A phenylalanine on a helical stretch of the target is the residue to watch at this site: five binder residues gather around it. The target is a GAF domain-containing protein from an Acidobacteriota bacterium, and the binder is a 68-residue helical minibinder. Structures and changes in binding alike are a model's predictions; none has been observed in an experiment.

Target sequence: MGNFYTNITLRGVGQDEVTEFLTRQGTNAYVTPTKNEFTVVCEERCDTQEQGELERVASELSARFHCPALVVLNHDDDILWFKLYSDGAALDEYNSAPGYFEGDDVPPYGGNAHQLCEIFGAGQNAAEVERILRSPDGSYRFAYERHIDLARALGLPSYTVGLGFNYLEEDETPLDDLDIGALKRTGG

Starting binder sequence: MNLYEQAFAKMNLAQFMKFQAERFGKKLRRVVDMHGGNPSREQLREFLREFLRDFLEHYELFLELKRQ

Here is the predicted structure of the unmutated complex.
């Protein structure tokens, strides 16, 4: 079947600060080592794929740390969804297959390539990010493939593709350069 | 609510059945593609077992949502 994962990428806050905050809250999560200013959070409740929970956690982290937060959801490799927050405010939302549940072939909606590139420090890649975001669903067989192209073009850690709380709990981690020994686990 | 819960809450039975039929076709096409157009009987059997498990979970969820 397809991949199911969620994670939140933060720019400009370190692993230790995020871990301390989530531990204080009693939140069950994994927090990656910071790489190129990016810290990635895999939160347990987000992996149930409740959009309200994804939005709540991403908004809270972005507000707490005064930083951008990109929350992503891959649903069964049929849908890539993301929402961009900065300092608690929602700035952008993207859905690769908005007609999926209706059986309608609706083009991807949302996703501001220029803004994403500015926020994540990938300023010369806006045209490529736009191409990736606008590519029809049939251009990618699996949503994780679109996610690979997007993460690369935005300069995000490659392991944001396929990284999720449930996969980490099941020891099903991405093959990319993630030092598992450096992950921090919060909560119970 | 997760994406399945949100979608199924808005569907009637006919819409749910249509969605599952289209999902089956899409997932089967992926299995065929992954194996160069020629999946083995065992690969098809594994796909069918996984799809049936998912379908039963979806159907139980759909029925529960209609009781609320």
């Amino acid at each position: 079947m397809g991949n199911f994962y969620t994670n939140i990428t933060l720019r400009g806050v370190g692993q230790d600060e995020v871990t301390e905050f989530l531990t204080r809250q009693g939140t069950n999560a994994y927090v990656t080592p910071t790489k190129n200013e990016f810290t990635v959070v895999c939160e347990e409740r987000c992996d149930t794929q409740e959009q309200g929970e994804l939005e709540r956690v991403a908004s809270e982290l972005s507000a707490r740390f005064h930083c951008p937060a990109l929350v992503v959801l891959n649903h069964d490799d049929d849908i890539l969804w993301f929402k961009l927050y900065s300092d608690g405010a929602a700035l952008d939302e993207y859905n690769s297959a908005p007609g999926y549940f209706e059986g309608d072939d609706v083009p991807p909606y949302g996703g501001n390539a220029h803004q994403l590139c500015e926020i994540f420090g990938a300023g010369q890649n806006a045209a490529e990010v736009e191409r990736i975001l606008r590519s029809p669903d049939g251009s990618y067989r699996f949503a994780y493939e679109r996610h690979i192209d997007l993460a690369r073009a935005l300069g995000l850690p490659s392991y944001t593709v396929g990284l999720g709380f449930n996969y980490l709990e099941e020891d099903e981690t991405p093959l990319d350069d993630l030092d598992i020994g450096a992950l921090k686990r919060t909560g119970g | 609510m997760n994406l399945y819960e949100q979608a199924f809450a808005k569907m009637n039975l006919a819409q749910f059945m249509k969605f599952q039929a289209e999902r089956f076709g899409k997932k089967l096409r992926r299995v065929v593609d992954m194996h160069g157009g020629n999946p083995s009987r065992e690969q098809l059997r594994e796909f069918l077992r996984e799809f049936l498990r998912d379908f039963l979970e979806h159907y139980e969820l759909f029925l529960e949502l209609k009781r609320q």

The phenylalanine is target Phe101. In the starting design, binder Leu3, Tyr4, Ala7, Met11 and Phe19 all press against it. Nearby lies an acidic strip, target Asp76, Asp77 and Asp78, met by binder Arg23, Lys26, Lys27 and Arg30. At the edges, binder Asn2 reaches target Thr48 and Glu50, binder Asp33 and Met34 lie against target Arg141 and Phe142, and binder Phe47 and Glu50 hold target Met1.

The first design carries the mutations Arg23→Glu on helix 2, and Phe47→Leu and Phe51→Leu on helix 3. If the binder is edited this way, it is predicted to bind the target less strongly. Arg23 forms a salt bridge with target Asp76, Phe47 covers target Met1, and Phe51 only grazes that methionine. The model finds no reliable placement for the variant, so its new contacts can't be read. Glutamate would bring negative charge towards an aspartate, a likely part of the loss, though the three mutations aren't separated. The starting design stays the best so far.

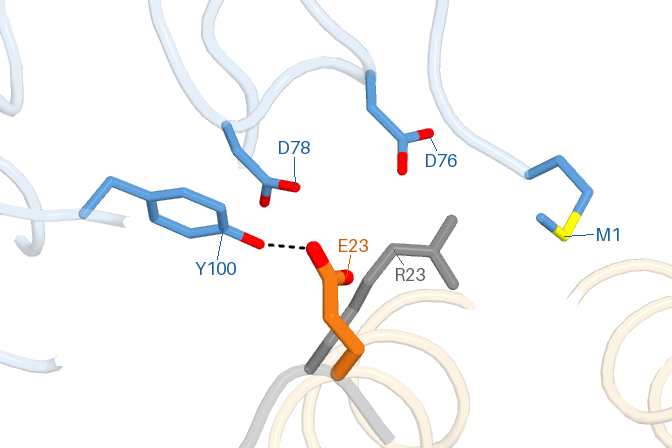
Close-up of Arg23→Glu, old side chain gray and new one orange, with target Met1, Asp76, Asp78 and Tyr100 in blue. Dashes in these pictures mark polar contacts in a single prediction; only those that persist from model to model count as bonds in the text.

The next design combines Met1→Ile in the N-terminal loop with Lys27→His on helix 2. Once both are made, the predicted interaction with the target is strengthened. Ile1 swaps a marginal touch on target Gln49 and Glu50 for one on Phe4 and His75. Lys27 has salt bridges with target Asp76 and Asp78, a hydrogen bond to the backbone of Asp76, and contact with Met1; His27 keeps only Asp78, through a hydrogen bond and side-chain contact. Binder Glu50 also loses its hydrogen bond to the backbone of target Met1. The contact list shrinks, so it doesn't explain the gain. Ile1 and His27 are carried forward.

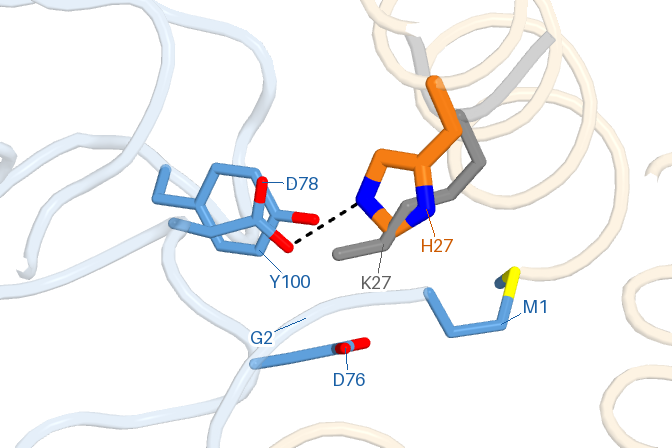
Close-up of Lys27→His, with target Met1, Gly2, Asp76, Asp78 and Tyr100.

Now come Leu3→Phe on helix 1, and Arg30→Val and Met34→Gln on helix 2. This variant is predicted to show much weaker binding than the best design so far. Leu3 sits among target Leu73, His75 and Phe101. Arg30 hydrogen-bonds to the backbone of Asp76, Asp77 and Arg141 and pairs with Asp78, while Met34 lies on Phe142. No trustworthy pose emerges for the variant. Valine can't replace arginine's charge or hydrogen bonds, which probably contributes, but the shares of the three mutations are unknown. The best design so far is unchanged.

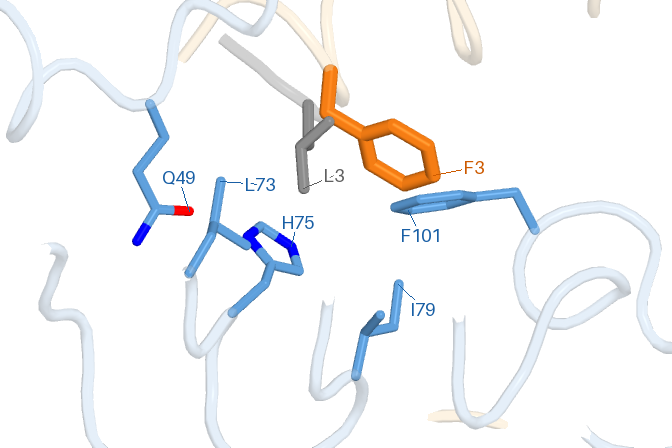
Close-up of Leu3→Phe, the variant laid onto the earlier design's pose, with target Gln49, Leu73, His75, Ile79 and Phe101.

Another design has Leu3→His, Met34→Tyr and Glu50→Tyr, the last on helix 3. The predicted outcome for engagement of the target is a large loss. The old side chains touch, in turn, the Leu73, His75 and Phe101 pocket, Phe142, and Met1 of the target. The variant's interface isn't resolved. Histidine is more polar than leucine and perhaps suits that greasy pocket less well, but any of the three could be responsible. The best design so far stays in place.

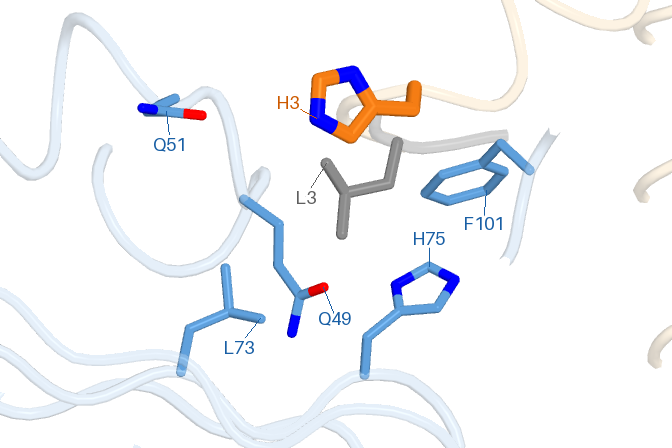
Close-up of Leu3→His, with target Gln49, Gln51, Leu73, His75 and Phe101.

Two mutations follow: Ala7→Pro on helix 1 and Asp33→Ala on helix 2. My guess, following the model, is that the pair weakens binding severely. Ala7 rests on target Phe101, and Asp33 lies against target Arg141. The variant has no dependable placement. Proline tends to disrupt a helix, and alanine gives up a negative charge beside an arginine; either could matter, and the design can't say which. It is set aside.

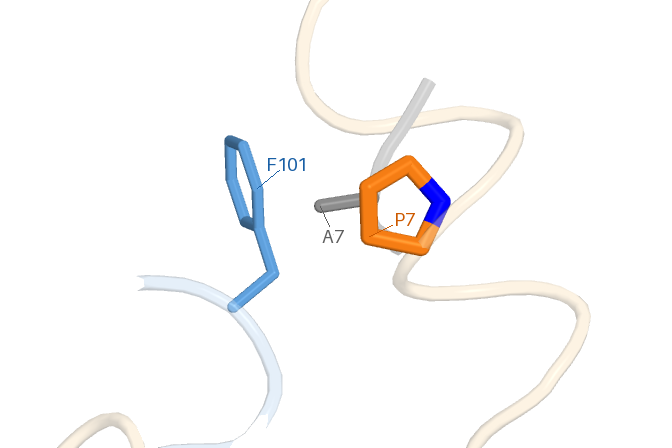
Close-up of Ala7→Pro, with target Phe101.

The next design carries Leu3→Phe, Lys26→Arg and His27→Arg. For this binder, the association with the target is predicted to be strongly disfavored relative to the best design so far. Lys26 forms salt bridges with target Asp78 and Asp137, and His27 hydrogen-bonds to Asp78. Both arginines keep or add positive charge near acidic residues, so charge alone offers no explanation. The new contacts are too uncertain to help, and the cause stays open. The best design so far remains.

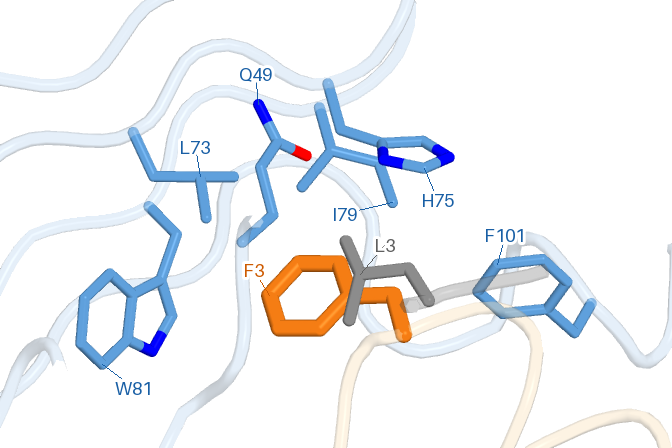
Close-up of Leu3→Phe, with target Gln49, Leu73, His75, Ile79, Trp81 and Phe101.

Here the mutations are Asn2→Asp, Leu3→Tyr and Met34→Glu. If the binder is edited by all three, it is predicted to bind far less strongly. Asn2 hydrogen-bonds to target Thr48 and touches Glu50; Leu3 and Met34 keep their places by Phe101 and Phe142. The model offers no settled interface afterwards. Aspartate puts a negative charge near target Glu50, which may hurt, but the three effects are tangled together. Nothing is carried forward.

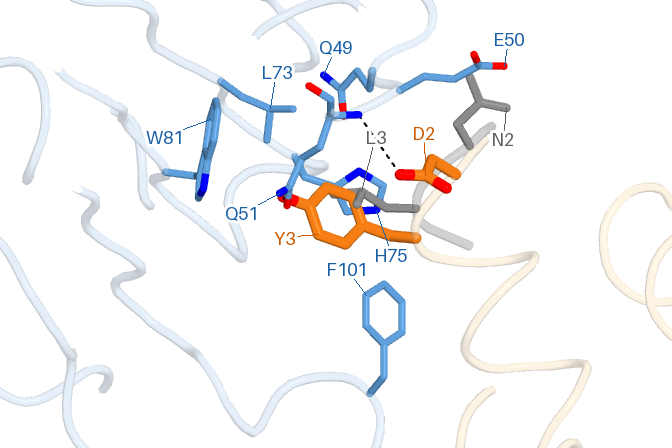
Close-up of Leu3→Tyr and Asn2→Asp, with target Gln49, Glu50, Gln51, Leu73, His75, Trp81 and Phe101.

Leu3→Ile, Phe19→Leu and Asp33→Thr come together in the following design. Once they are made, the predicted interaction with the target is badly undermined. Phe19, on helix 2, lies against target Tyr100 and Phe101, so leucine removes an aromatic ring from an aromatic patch. That is a plausible cost. Threonine also drops the charge facing target Arg141, and no clear pose is available to weigh one against the other. The best design so far holds.

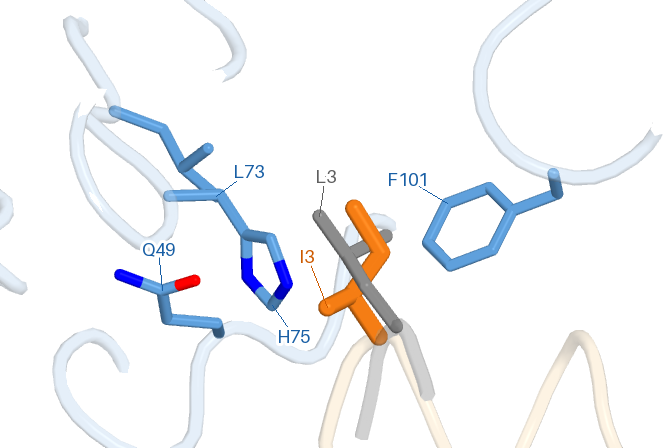
Close-up of Leu3→Ile, with target Gln49, Leu73, His75 and Phe101.

The next design has Ile1→Arg, Leu3→Tyr and Glu22→Phe, the last on helix 2. This variant is predicted to show much stronger binding than the best design so far. Arg1 has only slight contact, now with target Thr48 and Glu50. Tyr3 meets the same Leu73, His75 and Phe101 as leucine did. The clearest change is at position 22: glutamate scarcely reaches target Gly103, whereas Phe22 spreads over Tyr100, Gly103, Asp104 and Asp105. Losing a negative charge near two aspartates and gaining a broad aromatic surface probably helps, though the mutations arrive together. Tyr4 gains a hydrogen bond to His75, and Lys18 gains one to the backbone of Glu102; Lys26 loses its salt bridge with Asp78. Arg1, Tyr3 and Phe22 are carried forward.

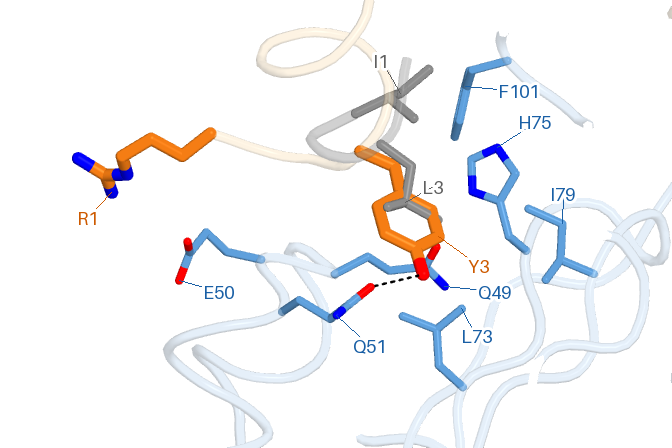
Close-up of Leu3→Tyr and Ile1→Arg, with target Gln49, Glu50, Gln51, Leu73, His75, Ile79 and Phe101.

Tyr3→Phe is now paired with Lys26→Glu. The predicted outcome for engagement of the target is a loss. Phe3 keeps all of tyrosine's contacts and adds target Ile79. Lys26, however, has a salt bridge with target Asp137, and Glu26 places like charge close to it. That repulsion is the likelier reason, although Phe3 isn't tested alone. Tyr3 and Lys26 stay.

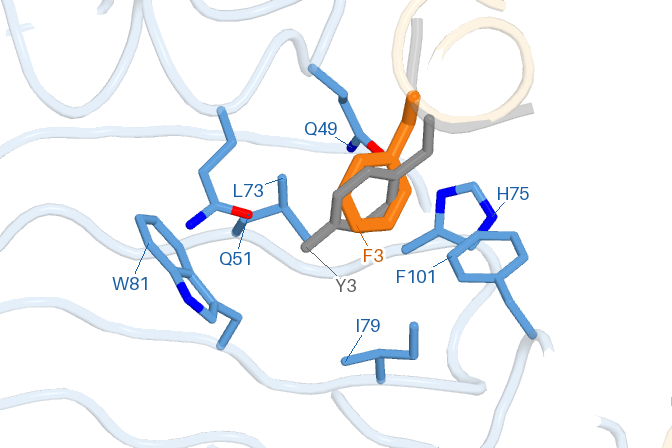
Close-up of Tyr3→Phe, with target Gln49, Gln51, Leu73, His75, Ile79, Trp81 and Phe101.

Another design combines Tyr3→Phe, Gln6→Arg on helix 1, and Met34→Glu. My guess, from the prediction, is that this weakens binding greatly. Yet Phe3 holds the same three target residues, Glu34 still lies on Phe142, and Arg6 turns Gln6's faint touch on target Glu50 into a salt bridge. The contacts don't explain the result; they show only that an added salt bridge doesn't guarantee a better design. The best design so far is kept.

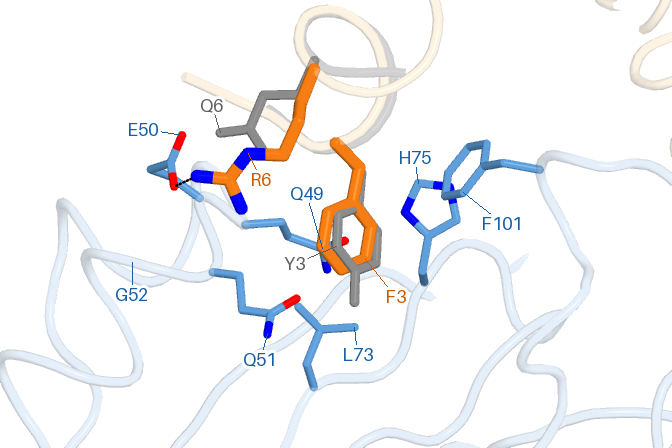
Close-up of Tyr3→Phe and Gln6→Arg, with target Gln49, Glu50, Gln51, Gly52, Leu73, His75 and Phe101.

The mutations here are Gln6→Leu, Phe22→Val and Glu50→Ala. For the binder carrying them, the association with the target is predicted to be heavily disfavored. Leu6 has no lasting contact, and Ala50 still meets target Met1. Val22 keeps Gly103 but gives up Tyr100, Asp104 and Asp105, as expected of a smaller, non-aromatic side chain. This probably outweighs the regained salt bridge between Lys26 and Asp78, but it isn't isolated. Phe22 stays.

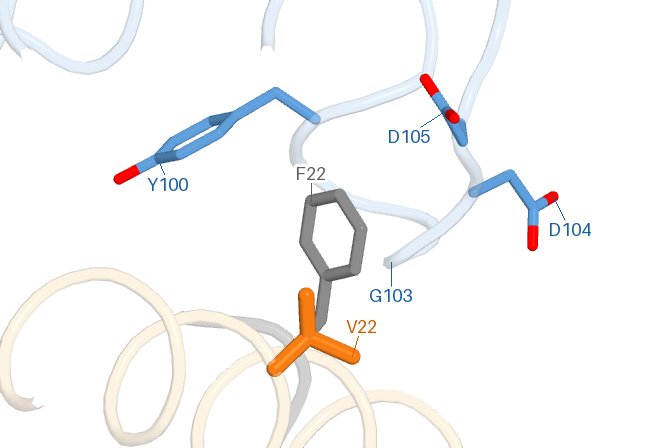
Close-up of Phe22→Val, with target Tyr100, Gly103, Asp104 and Asp105.

Three helix 2 residues change next: Phe22→Leu, Arg23→Leu and Arg30→Tyr. If the binder is edited this way, it is predicted to bind the target much less strongly. Arg23 pairs with target Asp76, and Arg30 pairs with Asp78 while hydrogen-bonding to the backbone of Asp76, Asp77 and Arg141. Two positive charges facing the acidic strip disappear, a likely cost, along with Phe22's ring. The pose is unclear, so the losses can't be ranked. The best design so far is unchanged.

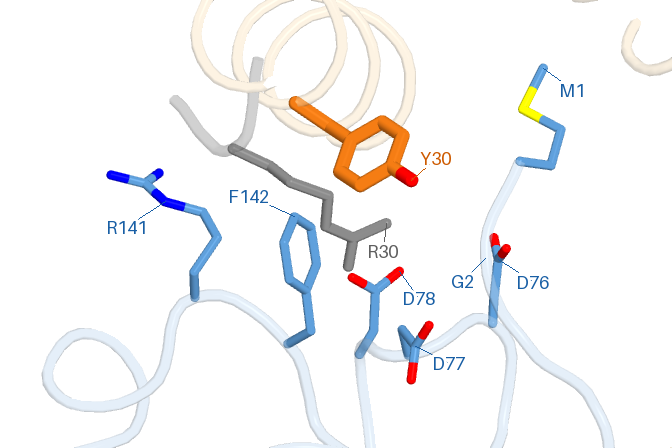
Close-up of Arg30→Tyr, with target Met1, Gly2, Asp76, Asp77, Asp78, Arg141 and Phe142.

The following design carries Tyr3→Leu, Gln6→Tyr and His27→Tyr. Once these are made, the predicted interaction with the target is strengthened. Leu3 keeps Leu73, His75 and Phe101, adds contact with Gln49, and its backbone hydrogen-bonds to that residue. Tyr6 replaces a faint touch on Glu50 with contact there and on Thr48, plus hydrogen bonds to Thr48's side chain and backbone. Tyr27 hydrogen-bonds to both Asp76 and Asp78. Tyrosine's mix of ring and hydroxyl plausibly suits both places, though Tyr4 loses its hydrogen bond to His75 and the three mutations aren't separated. Leu3, Tyr6 and Tyr27 are carried forward.

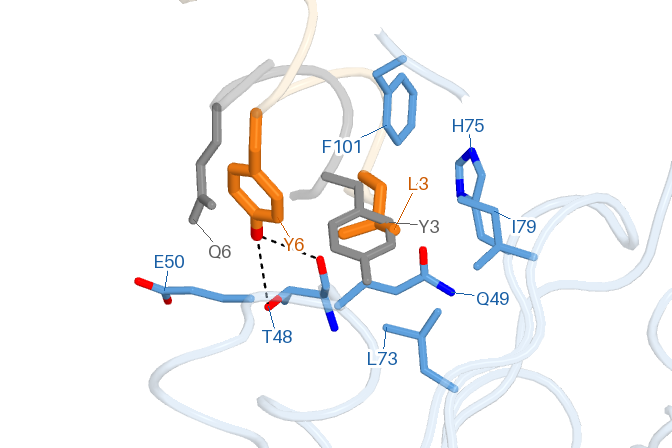
Close-up of Tyr3→Leu and Gln6→Tyr, with target Thr48, Gln49, Glu50, Leu73, His75, Ile79 and Phe101.

Ala7→Lys, Tyr27→Arg and Asn38→Arg make up another design. The variant is predicted to show binding about on par with the best design so far. Lys7 still rests on target Phe101, and Arg38, in a loop, has no steady contact, as with Asn38. Arg27 exchanges tyrosine's hydrogen bonds for salt bridges with Asp76 and Asp78 and a hydrogen bond to Asp76's backbone. One polar arrangement seems to stand in for the other. With no clear gain, the best design so far stays.

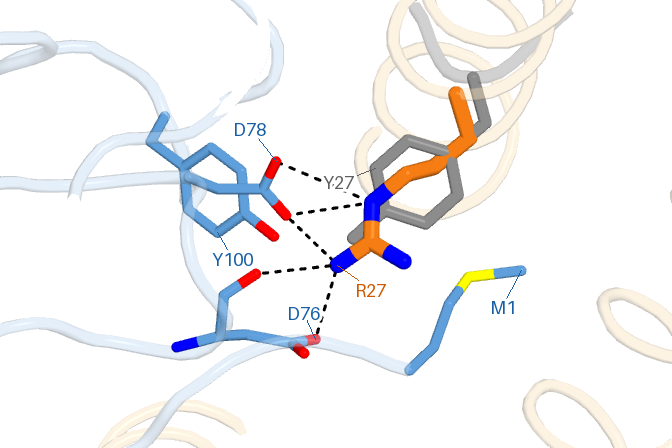
Close-up of Tyr27→Arg, with target Met1, Asp76, Asp78 and Tyr100.

The next design brings together Asn2→Trp, Lys18→Arg and Phe19→Leu. The predicted outcome for engagement of the target is a large loss. Arg18 keeps lysine's salt bridge with target Asp104 and hydrogen bond to Glu102's backbone, and Leu19 still reaches Tyr100 and Phe101. Trp2, though, leaves Phe4, Gln49 and His75 for Thr48 and Glu50. Leu3's backbone bond to Gln49 and Tyr6's bond to Thr48's backbone vanish too. The bulky tryptophan may disturb this edge, but the smaller Leu19 could also contribute. None of the three is kept.

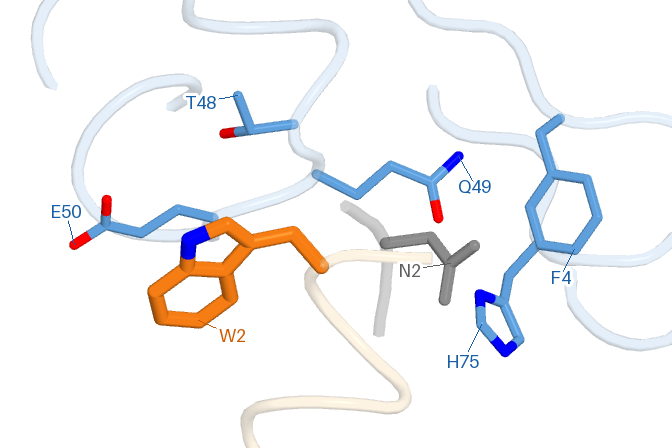
Close-up of Asn2→Trp, with target Phe4, Thr48, Gln49, Glu50 and His75.

The overall best is therefore the design with Leu3, Tyr6 and Tyr27. Against the start it carries Met1→Arg, Gln6→Tyr, Glu22→Phe and Lys27→Tyr, with position 3 back to leucine. Its binding is predicted to be far stronger than the starting design's, and the model is confident of its interface.

Final binder sequence: RNLYEYAFAKMNLAQFMKFQAFRFGKYLRRVVDMHGGNPSREQLREFLREFLRDFLEHYELFLELKRQ

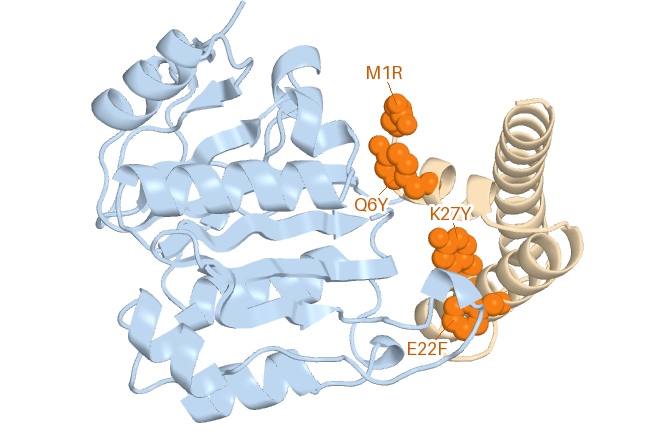
The whole final complex, target pale blue and binder pale orange, with the side chains that differ from the start as orange spheres.

What does this target want from a binder? Around Phe101, the predictions favor a snug nonpolar cluster: leucine at position 3, with Tyr4, Ala7, Met11 and Phe19 beside it. Tyrosine at 3 also appears in a much improved design, so leucine isn't the only workable choice. Position 22 favors phenylalanine; both designs that shrink it fare much worse, always with other changes. Position 6 favors tyrosine, which can reach Thr48 and Glu50.

Facing the acidic strip and Asp137, the predictions favor positive charge at 23, 26 and 30. Position 27 is more forgiving: tyrosine and arginine come out about equal in the latest setting. Negative charge at 23 or 26 is best avoided, as is loss of Arg30, though each was tried only alongside other changes. Changes at Asn2, Asp33 and Met34 appear only in designs that fare much worse, so leaving them alone is the cautious choice, although no design tests any of them singly.